The surface this minibinder covers combines an exposed strand edge, a neighbouring hydrophobic patch and a helical stretch near the end of the target chain. The target is a bacterial Lrp/AsnC ligand binding domain-containing protein.

Target sequence: MITAIVTLSCEVGKVHTVAEELVACPGIAEVYSISGEFDIMAMVRVKEYDDLATTVTEGIAAIDGITSTRTNMAFRCYCKQNMERVWGEFIGDGE

Starting binder, 83 residues: SAKELFKEQFGMTPEQAAEFARENNANFIFEFEPEDFERVARIFLRLARDLGGEVIVDPKTNIIILNAEFMIPIAERIIEADS

Folding the sequences together gives this model.
Amino acid sequence: MITAIVTLSCEVGKVHTVAEELVACPGIAEVYSISGEFDIMAMVRVKEYDDLATTVTEGIAAIDGITSTRTNMAFRCYCKQNMERVWGEFIGDGE
Amino acid sequence: SAKELFKEQFGMTPEQAAEFARENNANFIFEFEPEDFERVARIFLRLARDLGGEVIVDPKTNIIILNAEFMIPIAERIIEADS
């Protein structure tokens, strides 16, 4: 399961319309109207990367009325005793 | 392989992570168990020095955040490690 948190700002008067279109998007699990710097927070939950790309890169980007977005991928990591070695293998650094 | 470990851990390949980072200017937020956090944080801080990336290390929440500019070269290094 892949989780992304997308926060969005909208054109004046467009928040409700954008929120409705987001709710209709496959891969969007939750949509919140929020206050502060951003107008909407969308929780994306998908099984595979292809679904993530379809939802975020294509789907959200196609919605009219969005003025800016910020995307955060969120991972929970379980590190065993050798996890520092695993990260070293990812980059080829022997420690 | 490093690519397989990355995919198993994160649900995407390093190539896919780099692609998503480029297309969306995405941050990558990793939450670690408290017992692992300090070791992993040292690795990422060293990588940031070597690669010139930006990393946020928050010991209060055990979260490490990589911006897109840092995630891309990390992914490239992982890809290279399997060659």

The binder's first strand pairs with the target backbone from Thr71 to Cys77, while its helices cover target Tyr49 and Trp87. All structures and binding outcomes here come from computation, and none has been measured. Each step applies swaps to the current lead, the best design so far, and they carry forward only if the variant ranks higher.

Q: Binder Asn24, in helix 2, hydrogen-bonds to target Thr57, and binder Ile78, in helix 4, rests against target Phe90. What do N24H and I78V do?

A: Predicted affinity decreases sharply. No reliable bound arrangement emerges, so neither swap can be singled out.

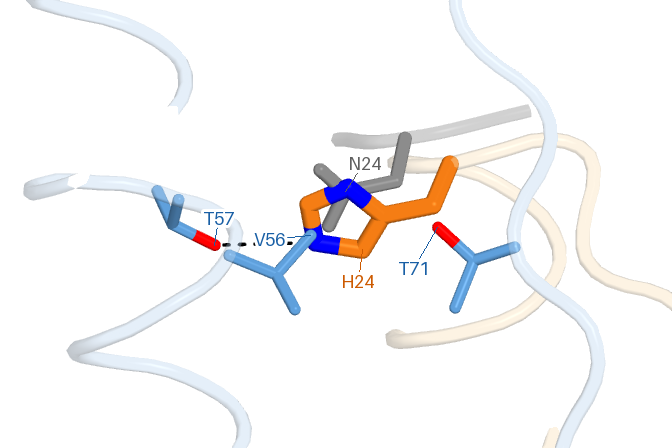
N24H beside target Val56, Thr57 and Thr71, with the old side chain gray, the new one orange and target residues blue. Only one of the repeated predictions is pictured each time, with dashes for its possible hydrogen bonds; the text follows the consensus of the predictions, so the two can differ.

Q: What about N24F with N27R? Binder Asn24 bonds to target Thr57, while strand residue Asn27 pairs with target Thr71 and Met73 and hydrogen-bonds to Asn72.

A: The variant ranks far lower, and its placement is uncertain. Phenylalanine cannot supply asparagine's side-chain hydrogen bond, which may contribute.

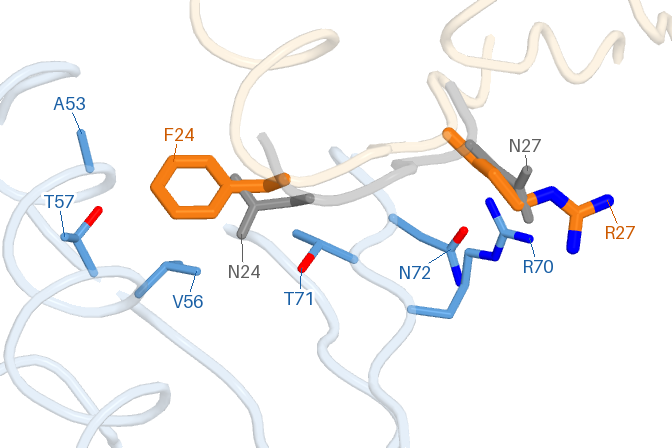
N27R and N24F near target Thr57, Thr71 and Asn72.

Q: Binder Ala2, in helix 1, touches target Phe90, and binder Ile29 lies against target Asn72 within the strand pairing. How do A2R and I29L fare?

A: Predicted binding is stronger, and this becomes the current lead. Binder Arg2 forms a salt bridge with target Glu89 and a hydrogen bond to the Arg85 backbone, while binder Phe32 gains target Met83. Leu29 keeps the binder's existing contacts, so arginine is the likelier contributor, though the step does not isolate it.

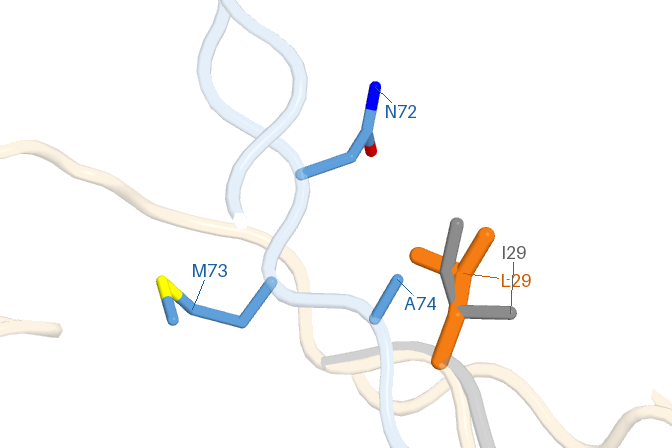
I29L beside target Asn72, Met73 and Ala74.

Q: In binder helix 1, Leu5 meets target Asn82, Arg85 and Val86, and Gln9 meets target Met83. Binder loop residue Glu33 grazes target Cys77 and Tyr78. What follows from L5E, Q9L and E33S?

A: This is expected to be a much weaker binder. Without a dependable complex to inspect, one guess is that charge suits leucine's partly nonpolar site poorly.

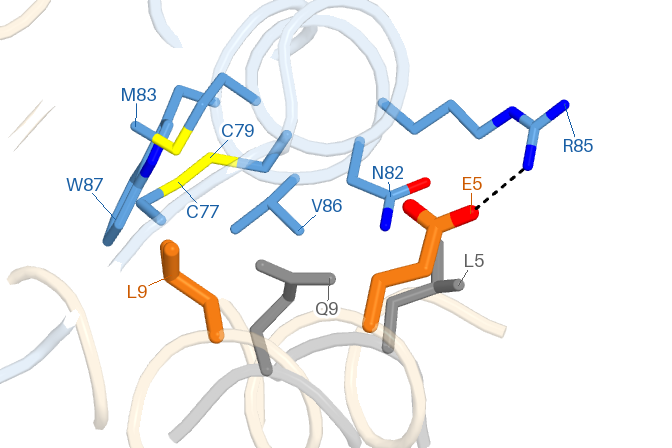
Q9L and L5E near target Asn82, Met83, Arg85 and Val86.

Q: Binder loop residue Ala26 sits against target Thr71, and Arg39, in binder helix 3, forms a salt bridge with target Glu84. What happens with A26H and R39Q?

A: Predicted binding is far weaker, with no trustworthy docking position. Histidine may crowd the loop, and neutral glutamine cannot preserve the charge pair.

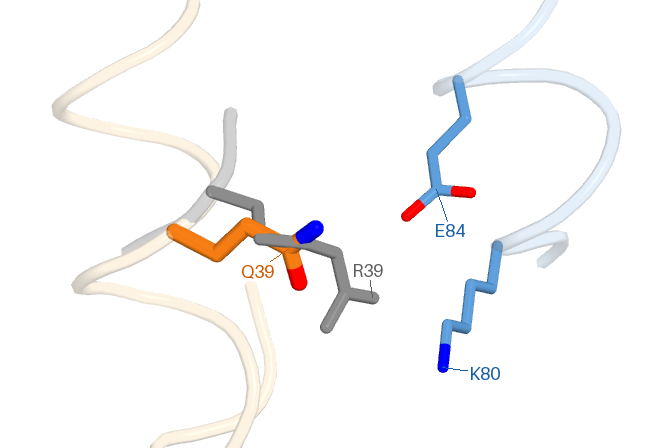
R39Q near target Lys80 and Glu84, with the variant overlaid on the earlier design's pose.

Q: Binder Phe10, in helix 1, nestles among target Phe75, Cys77 and Trp87, while binder Glu33 skims target Cys77 and Tyr78. How does F10L with E33S compare?

A: It ranks lower. Binder Ser33 settles against target Tyr78, but Leu10 keeps only the target's aromatic partners and loses Cys77. The smaller side chain probably fills this site less well.

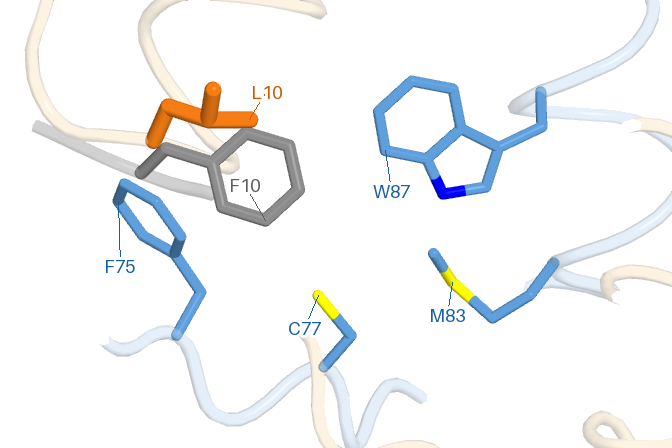
F10L among target Phe75, Cys77, Met83 and Trp87.

Q: Phe20, in binder helix 2, covers target Tyr49, Leu52, Val56, Thr71 and Met73. Binder loop residue Asn25 only brushes that threonine. What comes of F20L and N25Q?

A: Predicted affinity decreases greatly, and the binding geometry is unresolved. Leucine may be too small to span the hydrophobic patch beneath the ring.

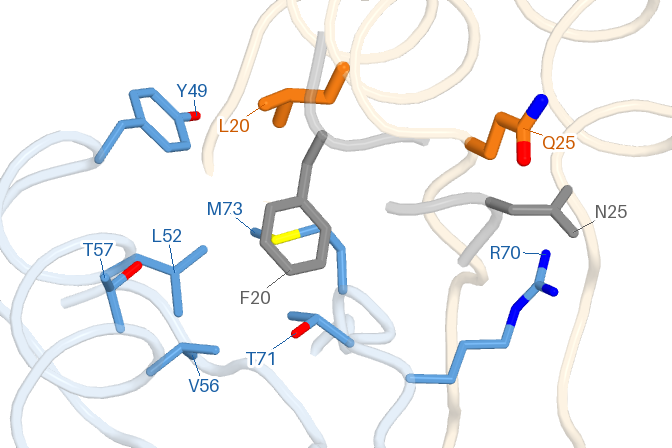
F20L and N25Q near target Tyr49, Leu52, Val56, Thr71 and Met73.

Q: What if Q9A and N24H replace the binder's glutamine against target Met83 and its asparagine bonded to target Thr57?

A: The pair ranks far below the current lead and yields no convincing complex. The swaps alter separate parts of the interface, and either could be responsible.

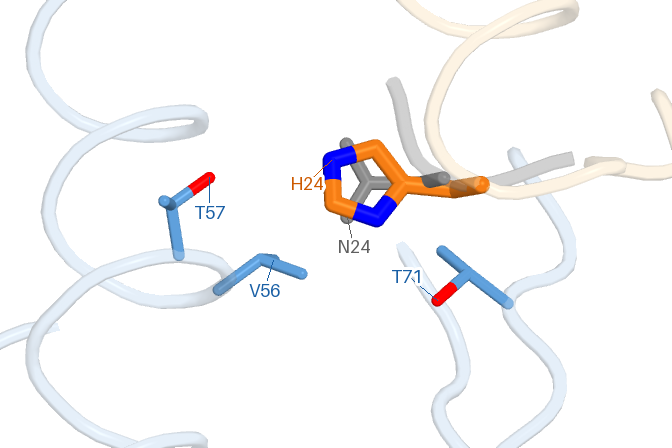
N24H with target Val56, Thr57 and Thr71.

Q: Binder Leu5 lies along target Asn82, Arg85 and Val86, and binder Gln9 against target Met83. What is the effect of L5E and Q9E?

A: Predicted binding is weaker. Binder Glu5 forms a salt bridge with target Arg85, and binder Glu9 hydrogen-bonds to the target Tyr78 backbone. Their packing against target Asn82, Val86 and Met83 disappears, however, and binder Ile43 loses target Trp87. The new polar bonds apparently do not repay the lost packing.

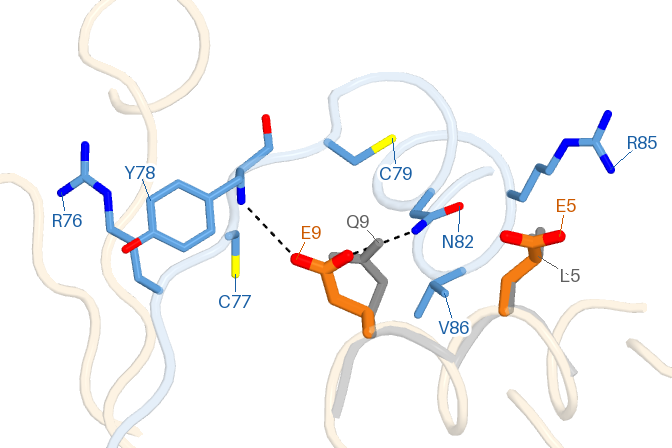
Q9E and L5E near target Tyr78, Asn82, Arg85 and Val86.

Q: How do L5E and E33S fare alongside G53V? Binder Leu5 contacts target Asn82, Arg85 and Val86, binder Glu33 grazes target Cys77 and Tyr78, and binder loop residue Gly53 has no lasting target contact.

A: A much weaker binder is expected. Binder Ser33 meets target Tyr78, but Glu5 retains only target Arg85. Binder Arg2 and Ile43 lose their packing against target Glu89 and Trp87, respectively. The new valine finds no steady partner and might strain a loop suited to glycine.

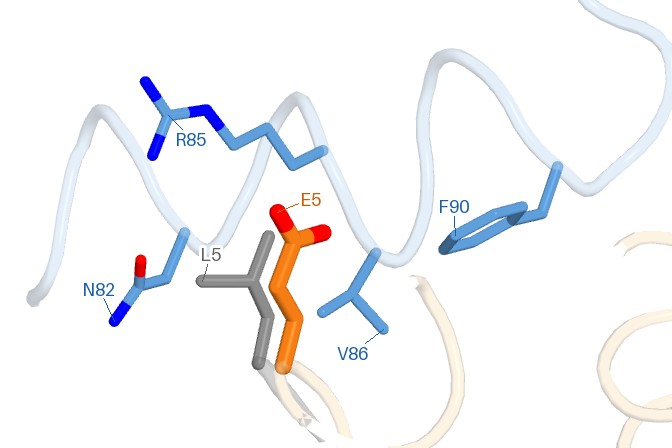
L5E beside target Asn82, Arg85, Val86 and Phe90.

Q: L5A shortens the same binder leucine, and N24H replaces the asparagine bonded to target Thr57. Where does this variant land?

A: It ranks lower than the current lead. Binder His24 keeps the hydrogen bond, so histidine can fit here, although binder Glu23 loses target Thr57. Binder Ala5 reaches only target Arg85. Reduced packing is a plausible cost, even with binder Phe6 picking up target Val86.

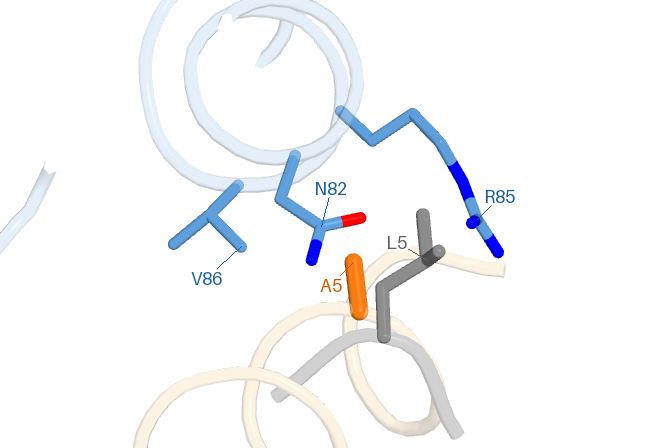
L5A beside target Asn82, Arg85 and Val86.

Q: Binder Arg2 engages target Glu89 and the Arg85 backbone, and binder loop residue Met12 lies among target Ile2, Tyr49 and Phe75. What do R2M and M12Y bring?

A: Predicted affinity decreases steeply, leaving the binder without a clear placement. Methionine cannot form the salt bridge, and a rigid tyrosine may not fit where a flexible chain does.

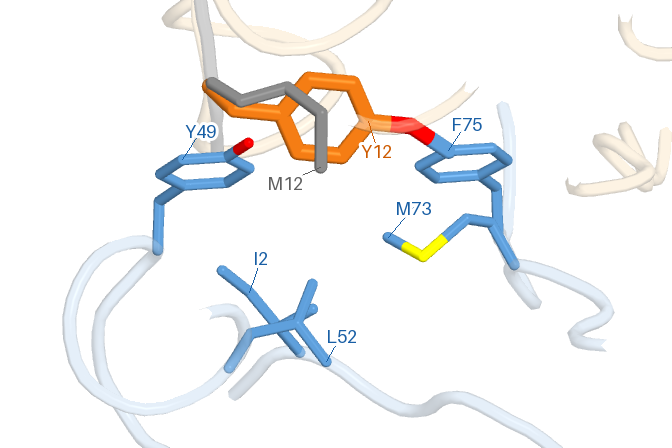
M12Y among target Ile2, Tyr49 and Phe75.

Q: Binder Asn24 bonds to target Thr57, and Leu47, in binder helix 3, just reaches target Phe90. What about N24Y with L47R?

A: The result is expected to be a weaker binder. Binder Tyr24 keeps the bond and adds target Val56, binder Arg47 meets target Ile91, and binder Leu5 and Ile74 gain target Phe90. Yet binder Phe10, Glu19 and Glu23 lose contacts with target Cys77, Tyr49 and Thr57, respectively, suggesting that the larger side chains shift the overall fit.

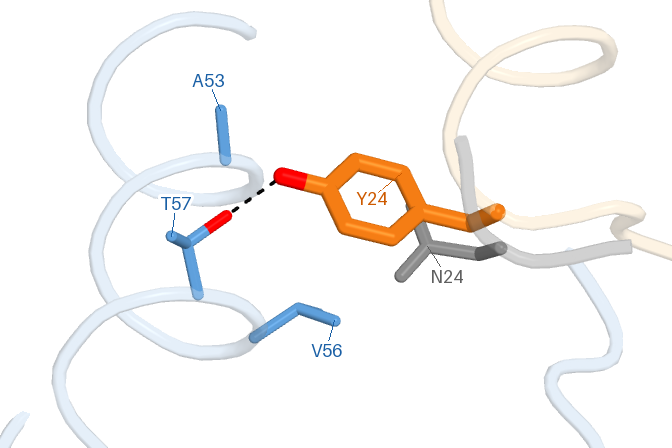
N24Y beside target Ala53, Val56 and Thr57.

Q: Binder Phe10 contacts target Phe75, Cys77 and Trp87, binder Ala26 touches target Thr71, and Arg42, in binder helix 3, has no regular target partner. How do F10N, A26N and R42H do?

A: They rank far lower, with no reliable bound structure. Placing polar asparagine in a hydrophobic cluster is a likely cost, though the other swaps may contribute.

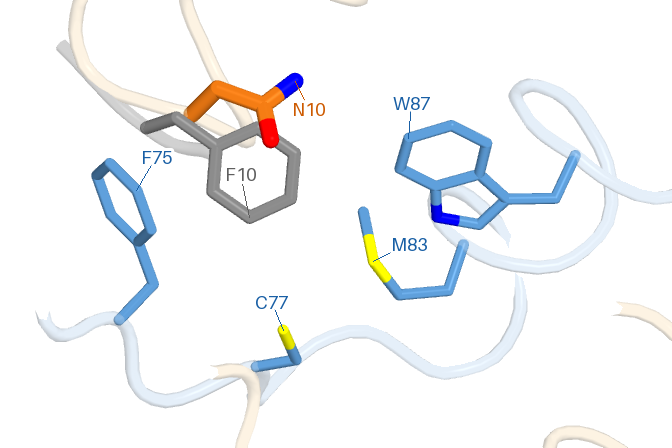
F10N near target Phe75, Cys77, Met83 and Trp87, with the variant overlaid on the earlier design's pose.

Q: In a binder loop, Glu33 brushes target Cys77 and Tyr78, and Asp36 grazes target Lys80. Val40, in binder helix 3, makes no consistent target contact. What happens with E33S, D36I and V40H?

A: Predicted affinity increases, and all three swaps join the current lead. Binder Ser33 extends the backbone pairing at target Cys77 and touches Tyr78, which binder Glu31 now also engages. Binder Ile36 covers target Lys80 and Met83, while binder His40 reaches target Met83 and Trp87. This added packing plausibly helps. E33S also appears in lower-ranked variants, so its own contribution is unclear.

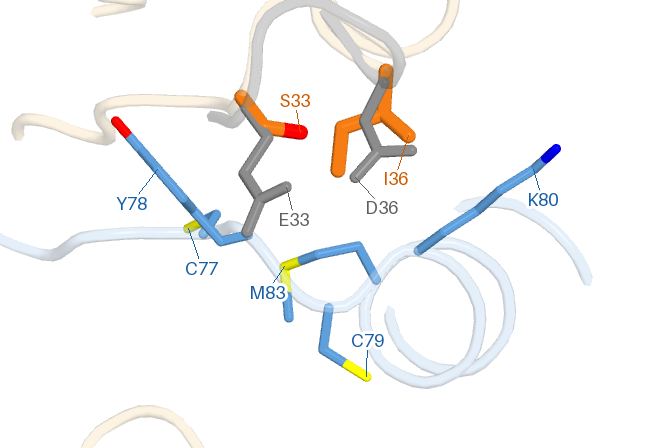
D36I and E33S near target Cys77, Tyr78, Lys80 and Met83.

Q: Binder Val57 and Ile65, in strands 2 and 3, have no persistent contact with the target. What do V57I and I65T do?

A: The variant ranks higher and becomes the current lead. Neither new residue steadily touches the target. Elsewhere, binder Leu5 regains target Asn82 and Val86, binder Phe32 gains target Trp87, and binder Asn27 loses packing against target Asn72. The fold may adjust, but direct contacts do not explain the result.

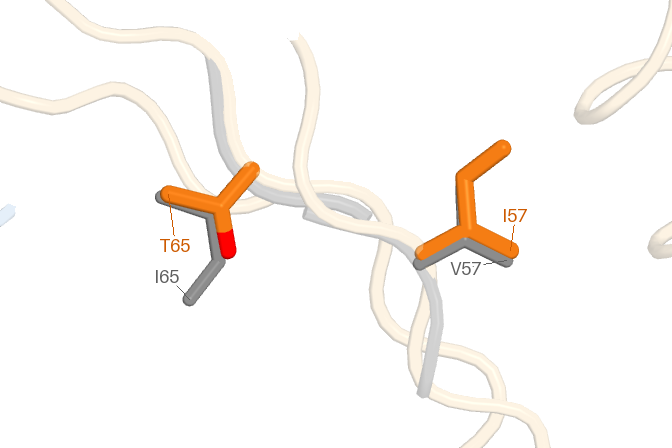
V57I and I65T, with no target residue close enough to be drawn.

Q: Gln16, in binder helix 2, leans on target Tyr49 and makes a backbone hydrogen bond to it. Arg46, in binder helix 3, touches target Ile91. How do Q16F and R46M compare?

A: Predicted binding is much weaker, so both swaps are dropped. The modelled complex is too uncertain to show why, although phenylalanine might crowd target Tyr49.

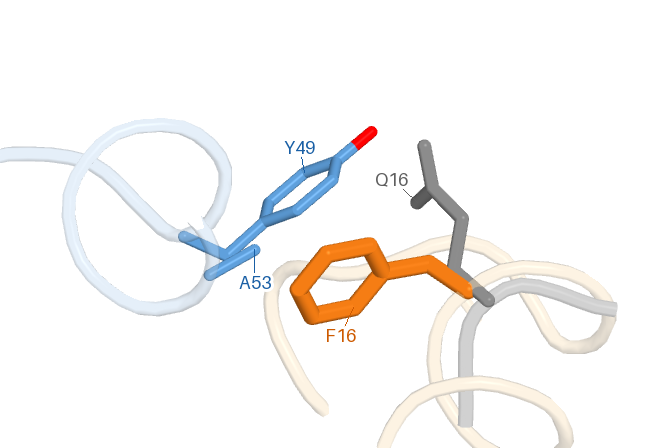
Q16F beside target Tyr49 and Ala53.

The best design overall carries A2R, I29L, E33S, D36I, V40H, V57I and I65T. It ranks far higher than the start, and its interface is predicted with confidence.

Final binder: SRKELFKEQFGMTPEQAAEFARENNANFLFEFSPEIFERHARIFLRLARDLGGEVIIDPKTNIITLNAEFMIPIAERIIEADS

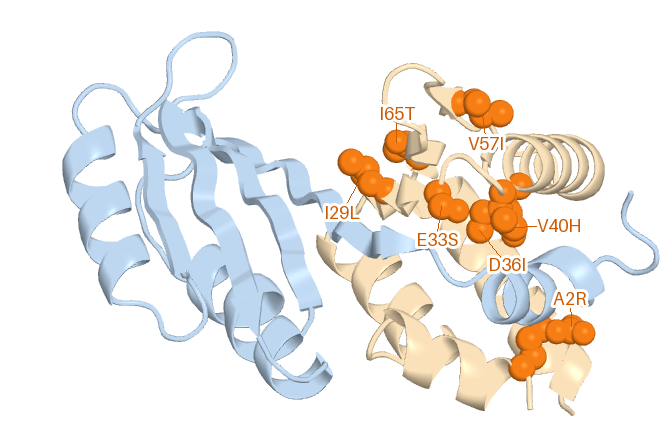
The whole final complex, with the target pale blue, the binder pale orange and side chains that differ from the start as orange spheres.

Against this target, the predictions favor a binder whose residues 27 to 33 pair with the backbone from target Thr71 to Cys77, flanked by large nonpolar side chains. Binder Phe20 and flexible Met12 cover the patch around target Tyr49. Binder Phe10, Phe28, Phe30 and Phe32 form an aromatic surface over target Met73, Phe75, Cys77 and Trp87.

Along the target helix from Lys80 to Glu89, they favor packing from binder Leu5, Ile36 and His40, with arginine at binder positions 2 and 39. In the final model, those arginines bond to the target Arg85 backbone and Glu84, respectively. Binder position 24 appears suited to a compact hydrogen-bonding partner for target Thr57.

Because swaps always come in groups, lessons about single positions remain inferences. With that limit, the predictions argue against shrinking binder Phe10 or Phe20, charging or shortening Leu5, removing those arginines, or adding bulk at positions 12, 16, 24 and 26.